Side-chain changes in a minibinder against a Bacteroidota DUF5675 protein

The starting design is a three-helix minibinder of 79 residues, modelled against a DUF5675 domain-containing protein from Bacteroidota. All structures and outcomes here are computed predictions, untested by experiment.

Target sequence: MQIKVVRSVYTPTSTLGKMFINNSFFAYTLEDTDRNLKGDCQKKQKSKTAIDSGNYQVVLNFSNNFKKYLPLLLNVPCFEGIRIHGGNTCEDSLGCILIGEHSNMQDKIWNCASKVNSLVALLKSVEKKEKIWIEIAKDTAAVA

Starting binder: SAEAERIERELNAKFDKLLAEFMAIMMKKFAEKYPPESDKEYDERFNDFLVNGDEEQSEKLGRESKAIEAERERRLRAQ

Co-folded model of the target and the binder:
């Protein structure tokens, strides 16, 4: 299973984008500020920094903090415990990837619970048969 | 292309419908197993049910989502 997050809007506090699952549009995303770390952890501002763009393996496991099964990104430079979960603004992120059904494409997403539940069900549906990967990328139309 | 954009819209809508139908089935099955007077832990119990509650529905979701991806690839390649 291939998950892709395409980041397209960058504000001083927030990074907005879209999530695709096997090339199907799935959800809007919200993250903290993209600080272009490139593995330099000294550029990280605690709880206010988005993860580096790249490819990460995803596993579904139990979170004691959320008391729920959630996606976990593995081997994220400069970060531990990066998950995909619900929330409305960058203050809910703490470096994680938030997903929701709607966005103003500036600083908010909403109707997140249904998207989180659907993502968890999708990961469970394939986890015994294949590895799950997430690509975090910039919008190629904007860059090219 | 306009044809590629139409294909993408059609397959995205099909994927959205698949997820909506799956969730409706799971919510109905969940409500049948648990009292309607569930406390503030409803969200945590439903999360557990999605992961552990029905292997047949989970496997069906996996097959049907892959079928949508395969159809997308086939149609976009053929254009």
């Amino acid at each position: 299973m291939q998950i892709k997050v395409v980041r397209s809007v960058y504000t001083p506090t927030s990074t907005l984008g879209k999530m695709f699952i096997n090339n199907s549009f799935f959800a809007y995303t919200l993250e903290d500020t993209d600080r272009n770390l490139k593995g330099d952890c000294q550029k990280k501002q605690k709880s206010k920094t988005a993860i580096d763009s790249g490819n990460y393996q995803v596993v579904l496991n139990f979170s004691n903090n959320f008391k729920k099964y959630l996606p976990l990104l593995l081997n994220v430079p400069c970060f531990e415990g990066i998950r995909i979960h619900g929330g409305n603004t960058c203050e809910d992120s703490l470096g994680c990837i938030l997903i929701g059904e709607h966005s103003n494409m500036q600083d908010k997403i909403w109707n997140c619970a249904s998207k989180v539940n659907s993502l968890v069900a999708l990961l469970k549906s394939v986890e015994k048969k294949e590895k799950i990967w997430i690509e975090i990328a910039k919008d190629t139309a904007a860059v090219a | 292309s306009a044809e590629a954009e139409r294909i993408e819209r059609e397959l995205n809508a099909k994927f959205d419908k698949l997820l909506a139908e799956f969730m409706a089935i799971m919510m109905k099955k969940f409500a049948e197993k648990y009292p309607p007077e569930s406390d503030k832990e409803y969200d945590e119990r439903f999360n557990d049910f999605l992961v552990n509650g029905d292997e047949e529905q989970s496997e069906k979701l996996g097959r049907e989502s892959k079928a949508i991806e395969a159809e997308r690839e086939r149609r976009l390649r053929a254009q």

The binder's first helix lies across target Ile21, Ser24, Phe25 and Phe26 and reaches the target helix bearing Asn117, Ala121 and Leu122. Its second helix runs along target Lys67, Lys68 and Tyr69. Its third meets target Leu122 and Ser125 and forms salt bridges with target Lys128 and Glu130.

Each trial mutates the best design so far, called the parent. Residues belong to the binder unless marked as the target's.

1. Q: Leu19 in helix 1 packs against target Phe26 and Leu122, and Glu69 in helix 3 against target Asn22. Is the p.Leu19Phe, p.Glu69Asn variant predicted to bind more strongly than the parent, or more weakly?

A: More weakly, so the parent stays. Both positions keep their partners and Phe19 adds target Ser118, but Phe15 loses target Ile21 and Leu122. The new ring may crowd its neighbour, though neither mutation is tested alone.

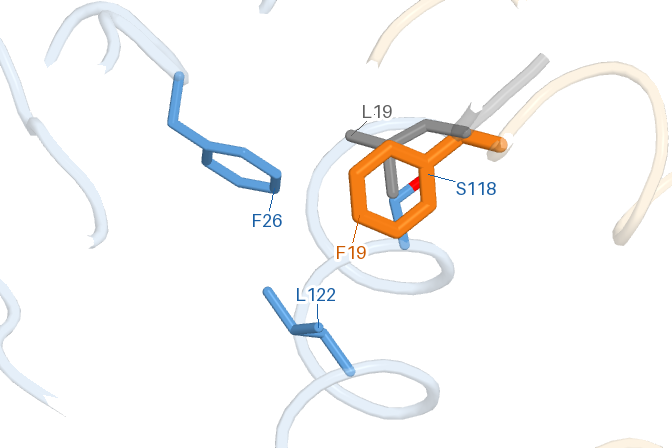
p.Leu19Phe beside target Phe26, Ser118 and Leu122, with the old side chain gray, the new one orange and target residues blue. Dashes in these pictures mark polar contacts in a single prediction; some don't hold up in repeat predictions, and the text doesn't count them.

2. Q: Asp16 in helix 1 grazes target Phe25, and Glu44 in helix 2 rests against target Lys67. For predicted binding, is p.Asp16Gln with p.Glu44Arg an improvement or a regression?

A: An improvement, and both are carried forward. Gln16 hydrogen-bonds to the backbone of target Phe25, Arg44 still meets target Lys67, and Asp43 gains a hydrogen bond to target Asn117. Glutamine's longer reach and donor amide may help, but the credit cannot be divided.

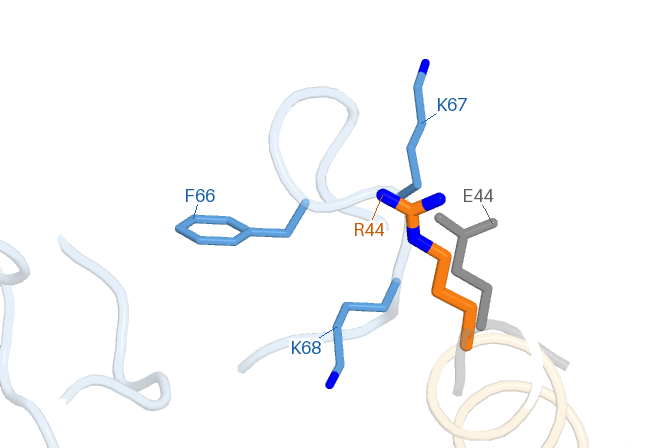
p.Glu44Arg beside target Phe66, Lys67 and Lys68.

3. Q: Leu50 in helix 2 lies against target Asn117, and Lys66 in helix 3 pairs with target Glu130. Do p.Leu50Pro and p.Lys66Glu improve the modelled fit?

A: No, predicted binding is far worse, and both are dropped. The model cannot place the binder reliably. Proline may break the helix, and glutamate may repel the acid that lysine attracted; either could be responsible.

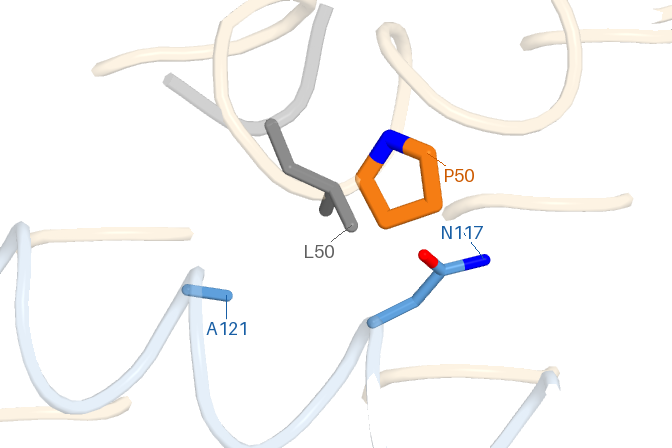
p.Leu50Pro with target Asn117 and Ala121.

4. Q: Glu37 sits in a loop, with no lasting hold on the target. Does p.Glu37Lys weaken or strengthen predicted binding?

A: It strengthens it, and this variant becomes the parent. Lys37 makes no consistent contact either, so the contacts do not explain the gain.

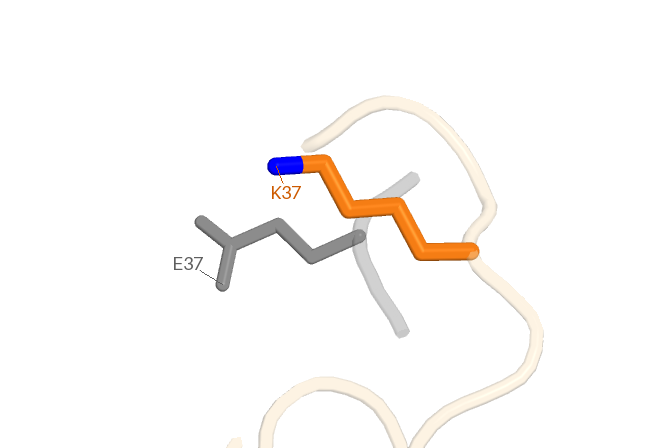
p.Glu37Lys, with no target residue near enough to draw.

5. Q: In helix 3, Glu55 forms salt bridges with target Lys124 and Lys128, and Leu61 packs against target Ala121, Leu122 and Ser125. Would you expect p.Glu55Leu with p.Leu61Asn to destabilise the complex?

A: Yes, severely in the prediction, so the parent stands. Both replacements only skim the target, and Leu19 loses target Leu122. Putting a polar amide on a hydrophobic patch is a likely cost, and the lost salt bridges may add to it.

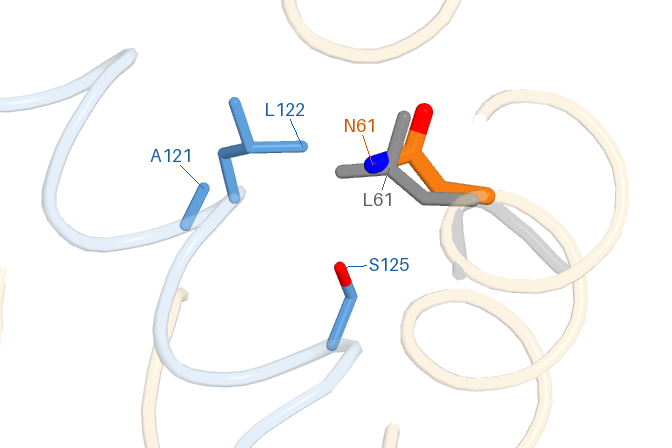
p.Leu61Asn beside target Ala121, Leu122 and Ser125.

6. Q: Glu69 in helix 3 leans on target Asn22. What does p.Glu69Gln do to predicted binding?

A: It leaves binding about the same and is not kept. Gln69 makes the same contact, suggesting that this spot does not need a negative charge.

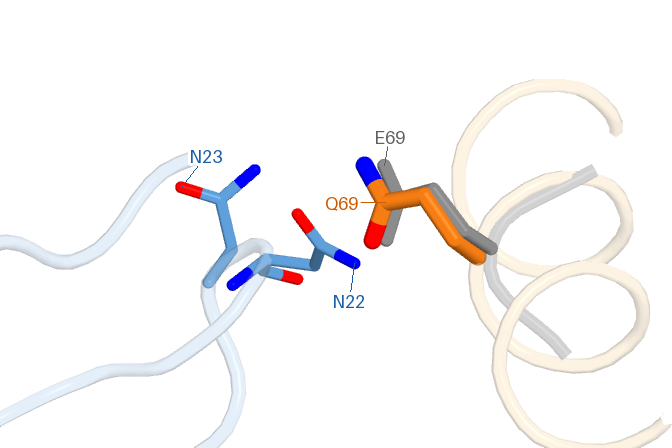
p.Glu69Gln near target Asn22 and Asn23.

7. Q: Arg44 touches target Lys67, while Leu61 covers target Ala121, Leu122 and Ser125. Is the p.Arg44Glu, p.Leu61Phe variant a stronger or a weaker binder in the model?

A: A weaker one, and it is set aside. Glu44 keeps its partner, but Phe61 misses target Ala121, Phe15 loses target Ile21, and Leu19 loses target Leu122. The ring may be too bulky for this cluster, although the reversal at position 44 could also contribute.

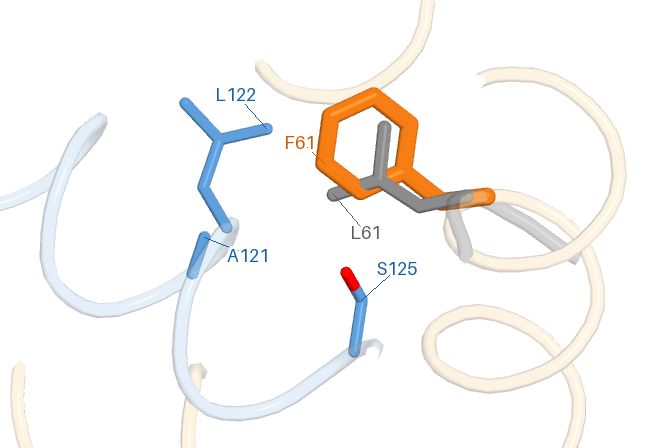
p.Leu61Phe beside target Ala121, Leu122 and Ser125.

8. Q: In helix 2, Asn47 packs against target Lys68 and Tyr69 and hydrogen-bonds to the latter's backbone, while Leu50 meets target Asn117. Is p.Asn47Asp with p.Leu50Ala a predicted improvement or regression?

A: A regression, so neither is kept. Asp47 forms a salt bridge with target Lys68 and a hydrogen bond to target Asn117, but gives up target Tyr69, and Asp43 loses its own bridge to that lysine. Ala50 hardly reaches the target. The new bonds apparently fail to repay the lost backbone bond and packing.

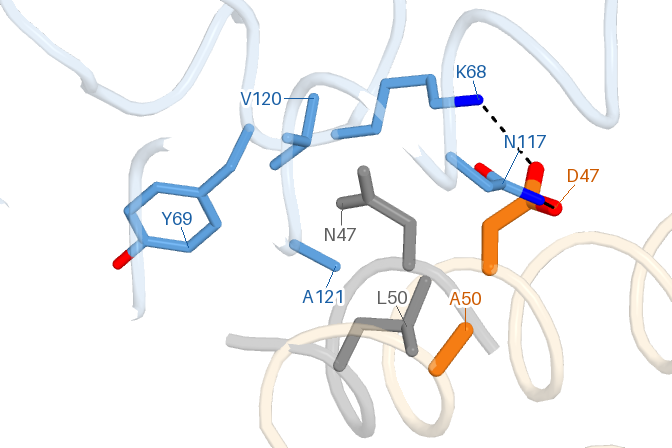
p.Asn47Asp and p.Leu50Ala with target Lys68, Tyr69, Asn117, Val120 and Ala121.

9. Q: Leu61 sits on target Ala121, Leu122 and Ser125. Does p.Leu61Lys improve complementarity in the model?

A: No, predicted binding falls sharply, and the parent is retained. No dependable binding arrangement emerges. This mutation acts alone, and burying a charge on a largely nonpolar surface is the likely problem. Together with the asparagine and phenylalanine variants, it suggests a need for a medium-sized hydrophobic side chain.

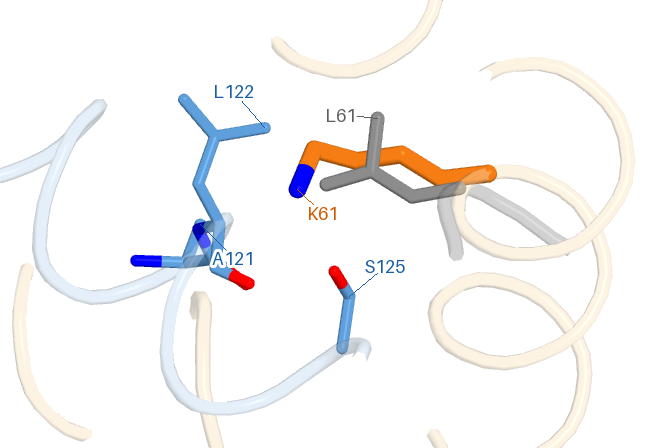
p.Leu61Lys overlaid on the parent, with target Ala121, Leu122 and Ser125.

10. Q: Leu19 contacts target Phe26 and Leu122, and Asp43 in helix 2 forms a salt bridge with target Lys68. Do p.Leu19Ile and p.Asp43Asn weaken or strengthen computed binding?

A: Neither; it holds steady, and the parent remains. Ile19 keeps both partners, and Asn43 hydrogen-bonds to the same lysine. Each substitution probably preserves enough of the original size and chemistry.

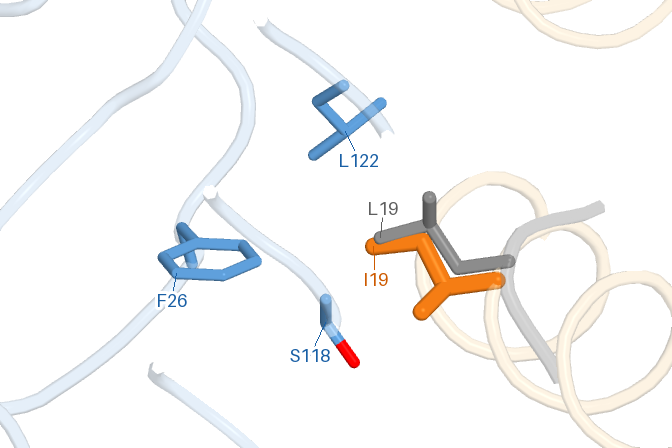
p.Leu19Ile beside target Phe26, Ser118 and Leu122.

11. Q: Phe22 in helix 1 rests on target Ala121. Would you expect p.Phe22Thr to destabilise the complex?

A: No, predicted stability is about the same, and the mutation is not adopted. Thr22 has no persistent target contact, so the ring seems to contribute little, though new packing between Val51 and target Lys124 may compensate.

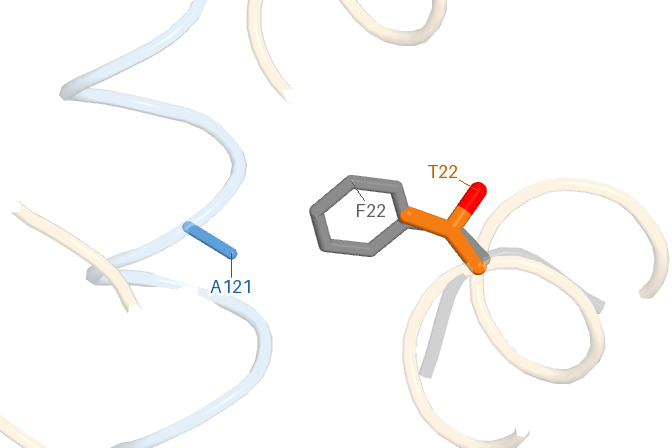
p.Phe22Thr near target Ala121.

12. Q: Asn12 in helix 1 touches target Ser24 and hydrogen-bonds to the backbone of target Phe25. How does p.Asn12Asp affect modelled binding?

A: It leaves binding essentially unchanged, so Asn12 stays. Asp12 also bonds to that backbone and now packs against target Phe25. An oxygen able to accept a hydrogen bond, which both side chains offer, may be sufficient.

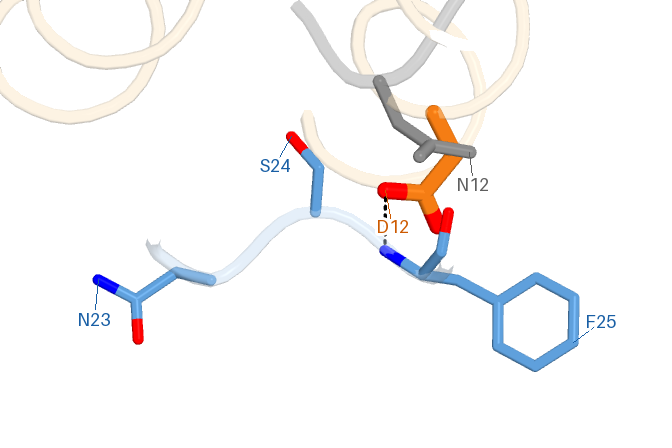
p.Asn12Asp beside target Asn23, Ser24 and Phe25.

13. Q: Phe15 in helix 1 packs against target Ile21, Ser24 and Leu122, while Asp48 in helix 2 brushes target Tyr69. Is the p.Phe15His, p.Asp48Leu variant predicted to be a stronger or a weaker binder?

A: A much weaker one, and it is discarded. The binder shifts, neither new residue holds the target, and Asn12, Gln16 and Leu19 lose contacts with target Phe25 or Phe26. The smaller, more polar histidine is the likelier cause, since Asp48 had little contact to lose.

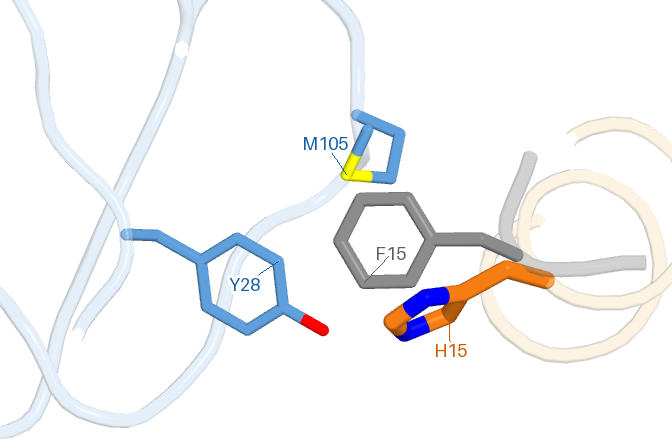
p.Phe15His with parent and variant overlaid, showing target Tyr28 and Met105.

14. Q: Glu55 pairs with target Lys124 and Lys128, and Glu69 touches target Asn22. In predicted binding, is p.Glu55Asp with p.Glu69Arg an improvement or a regression?

A: Neither; it performs on par and is not carried forward. The shorter Asp55 loses both lysines, while Arg69 keeps its contact and adds a salt bridge to target Glu130. The changes may cancel, or these salt bridges may matter little.

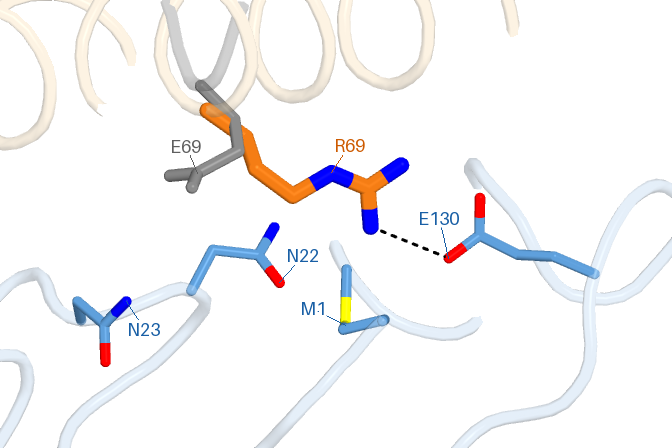
p.Glu69Arg with target Met1, Asn22, Asn23 and Glu130.

15. Q: Leu11 in helix 1 just grazes target Ser24, and Ser65 in helix 3 makes no regular target contact. Do p.Leu11Ala and p.Ser65Leu improve the modelled fit?

A: Yes, predicted binding improves, and both enter the parent. Ala11 remains marginal, but Leu65 packs against target Leu122. Phe15 gains target Phe26 and Leu19 gains target Ser118, although Asn12 and Arg72 lose hydrogen bonds. Leu65 plausibly extends the hydrophobic cluster, but its effect is not isolated.

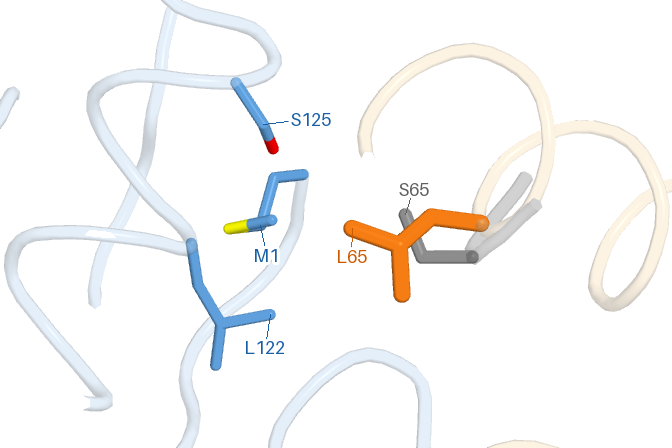
p.Ser65Leu beside target Met1, Leu122 and Ser125.

16. Q: Phe15 now contacts target Ile21, Ser24, Phe26 and Leu122, while Glu69 only brushes target Asn22. Do p.Phe15Tyr and p.Glu69Gln weaken or strengthen predicted binding?

A: They weaken it, so the parent is unchanged. Both new residues merely skim target Asn22, and Leu19 and Leu61 lose packing. Since p.Glu69Gln was neutral on an earlier parent, suspicion falls on tyrosine. Like histidine, it brings a polar group to a site that seems to prefer a nonpolar ring.

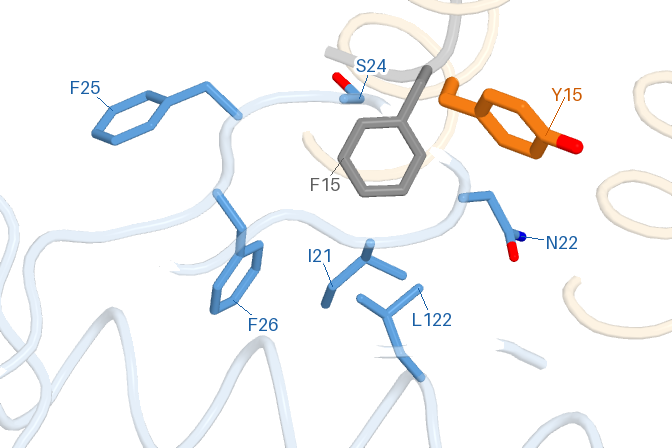
p.Phe15Tyr with target Ile21, Asn22, Ser24, Phe25, Phe26 and Leu122.

17. Q: Leu19 packs against target Phe26, Ser118 and Leu122, and Leu65 shares target Leu122. Would you expect p.Leu19Tyr with p.Leu65Val to destabilise the complex?

A: Yes, it is predicted to be less stable, and both are dropped. Val65 keeps its partner and Tyr19 loses only target Ser118, but Phe15 loses target Ile21, Phe26 and Leu122. This echoes trial 1: a ring at position 19 seems to displace Phe15. The smaller valine may also cost something.

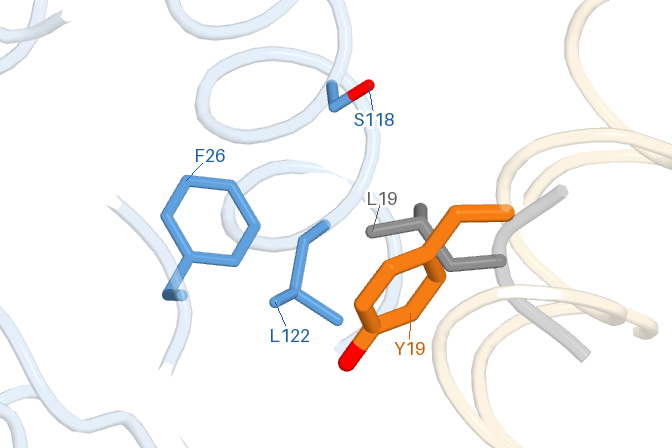
p.Leu19Tyr beside target Phe26, Ser118 and Leu122.

18. Q: Gln16 hydrogen-bonds to the backbone of target Phe25, and Glu55 pairs with target Lys124 and Lys128. What do p.Gln16Glu and p.Glu55Arg do to computed binding?

A: They impair it greatly, and the parent is kept. The binder sits differently, with neither new residue holding the target. Glutamate lacks glutamine's donor amide, and arginine may repel the lysines. Earlier designs stayed in place with an acid at position 16, so repulsion may matter more.

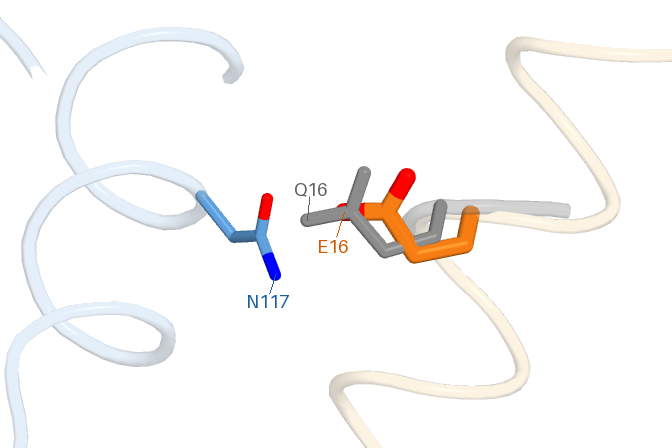
p.Gln16Glu with parent and variant overlaid, showing target Asn117.

The best design comes from trial 15 and carries p.Leu11Ala, p.Asp16Gln, p.Glu37Lys, p.Glu44Arg and p.Ser65Leu. It is predicted to bind far better than the start, with a confidently modelled interface.

Final binder: SAEAERIEREANAKFQKLLAEFMAIMMKKFAEKYPPKSDKEYDRRFNDFLVNGDEEQSEKLGRELKAIEAERERRLRAQ

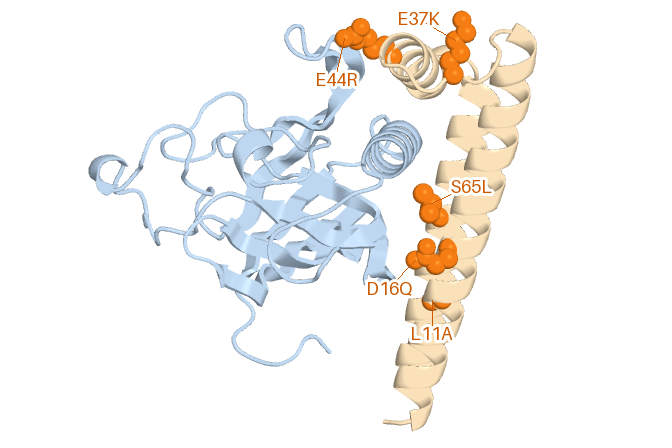
The final complex, with the target pale blue, the binder pale orange and the side chains that differ from the start as orange spheres.

What does this target want from a binder? The predictions favor a close-fitting hydrophobic cluster around target Leu122 and Phe26: phenylalanine at binder position 15, leucine or isoleucine at 19, and leucine at 61 and probably 65. Around it they favor Gln16 and Asn47 bonding to the backbones of target Phe25 and Tyr69, Leu50 against target Asn117, and Glu55 and Lys66 facing opposite charges, though this evidence comes from paired mutations. Positions 12, 22, 43 and 69 appear more forgiving. The predictions argue against polar or charged groups at 15 and 61, rings at 19 and 61, proline within helix 2, and charges that match their neighbours on the target at 55 and 66.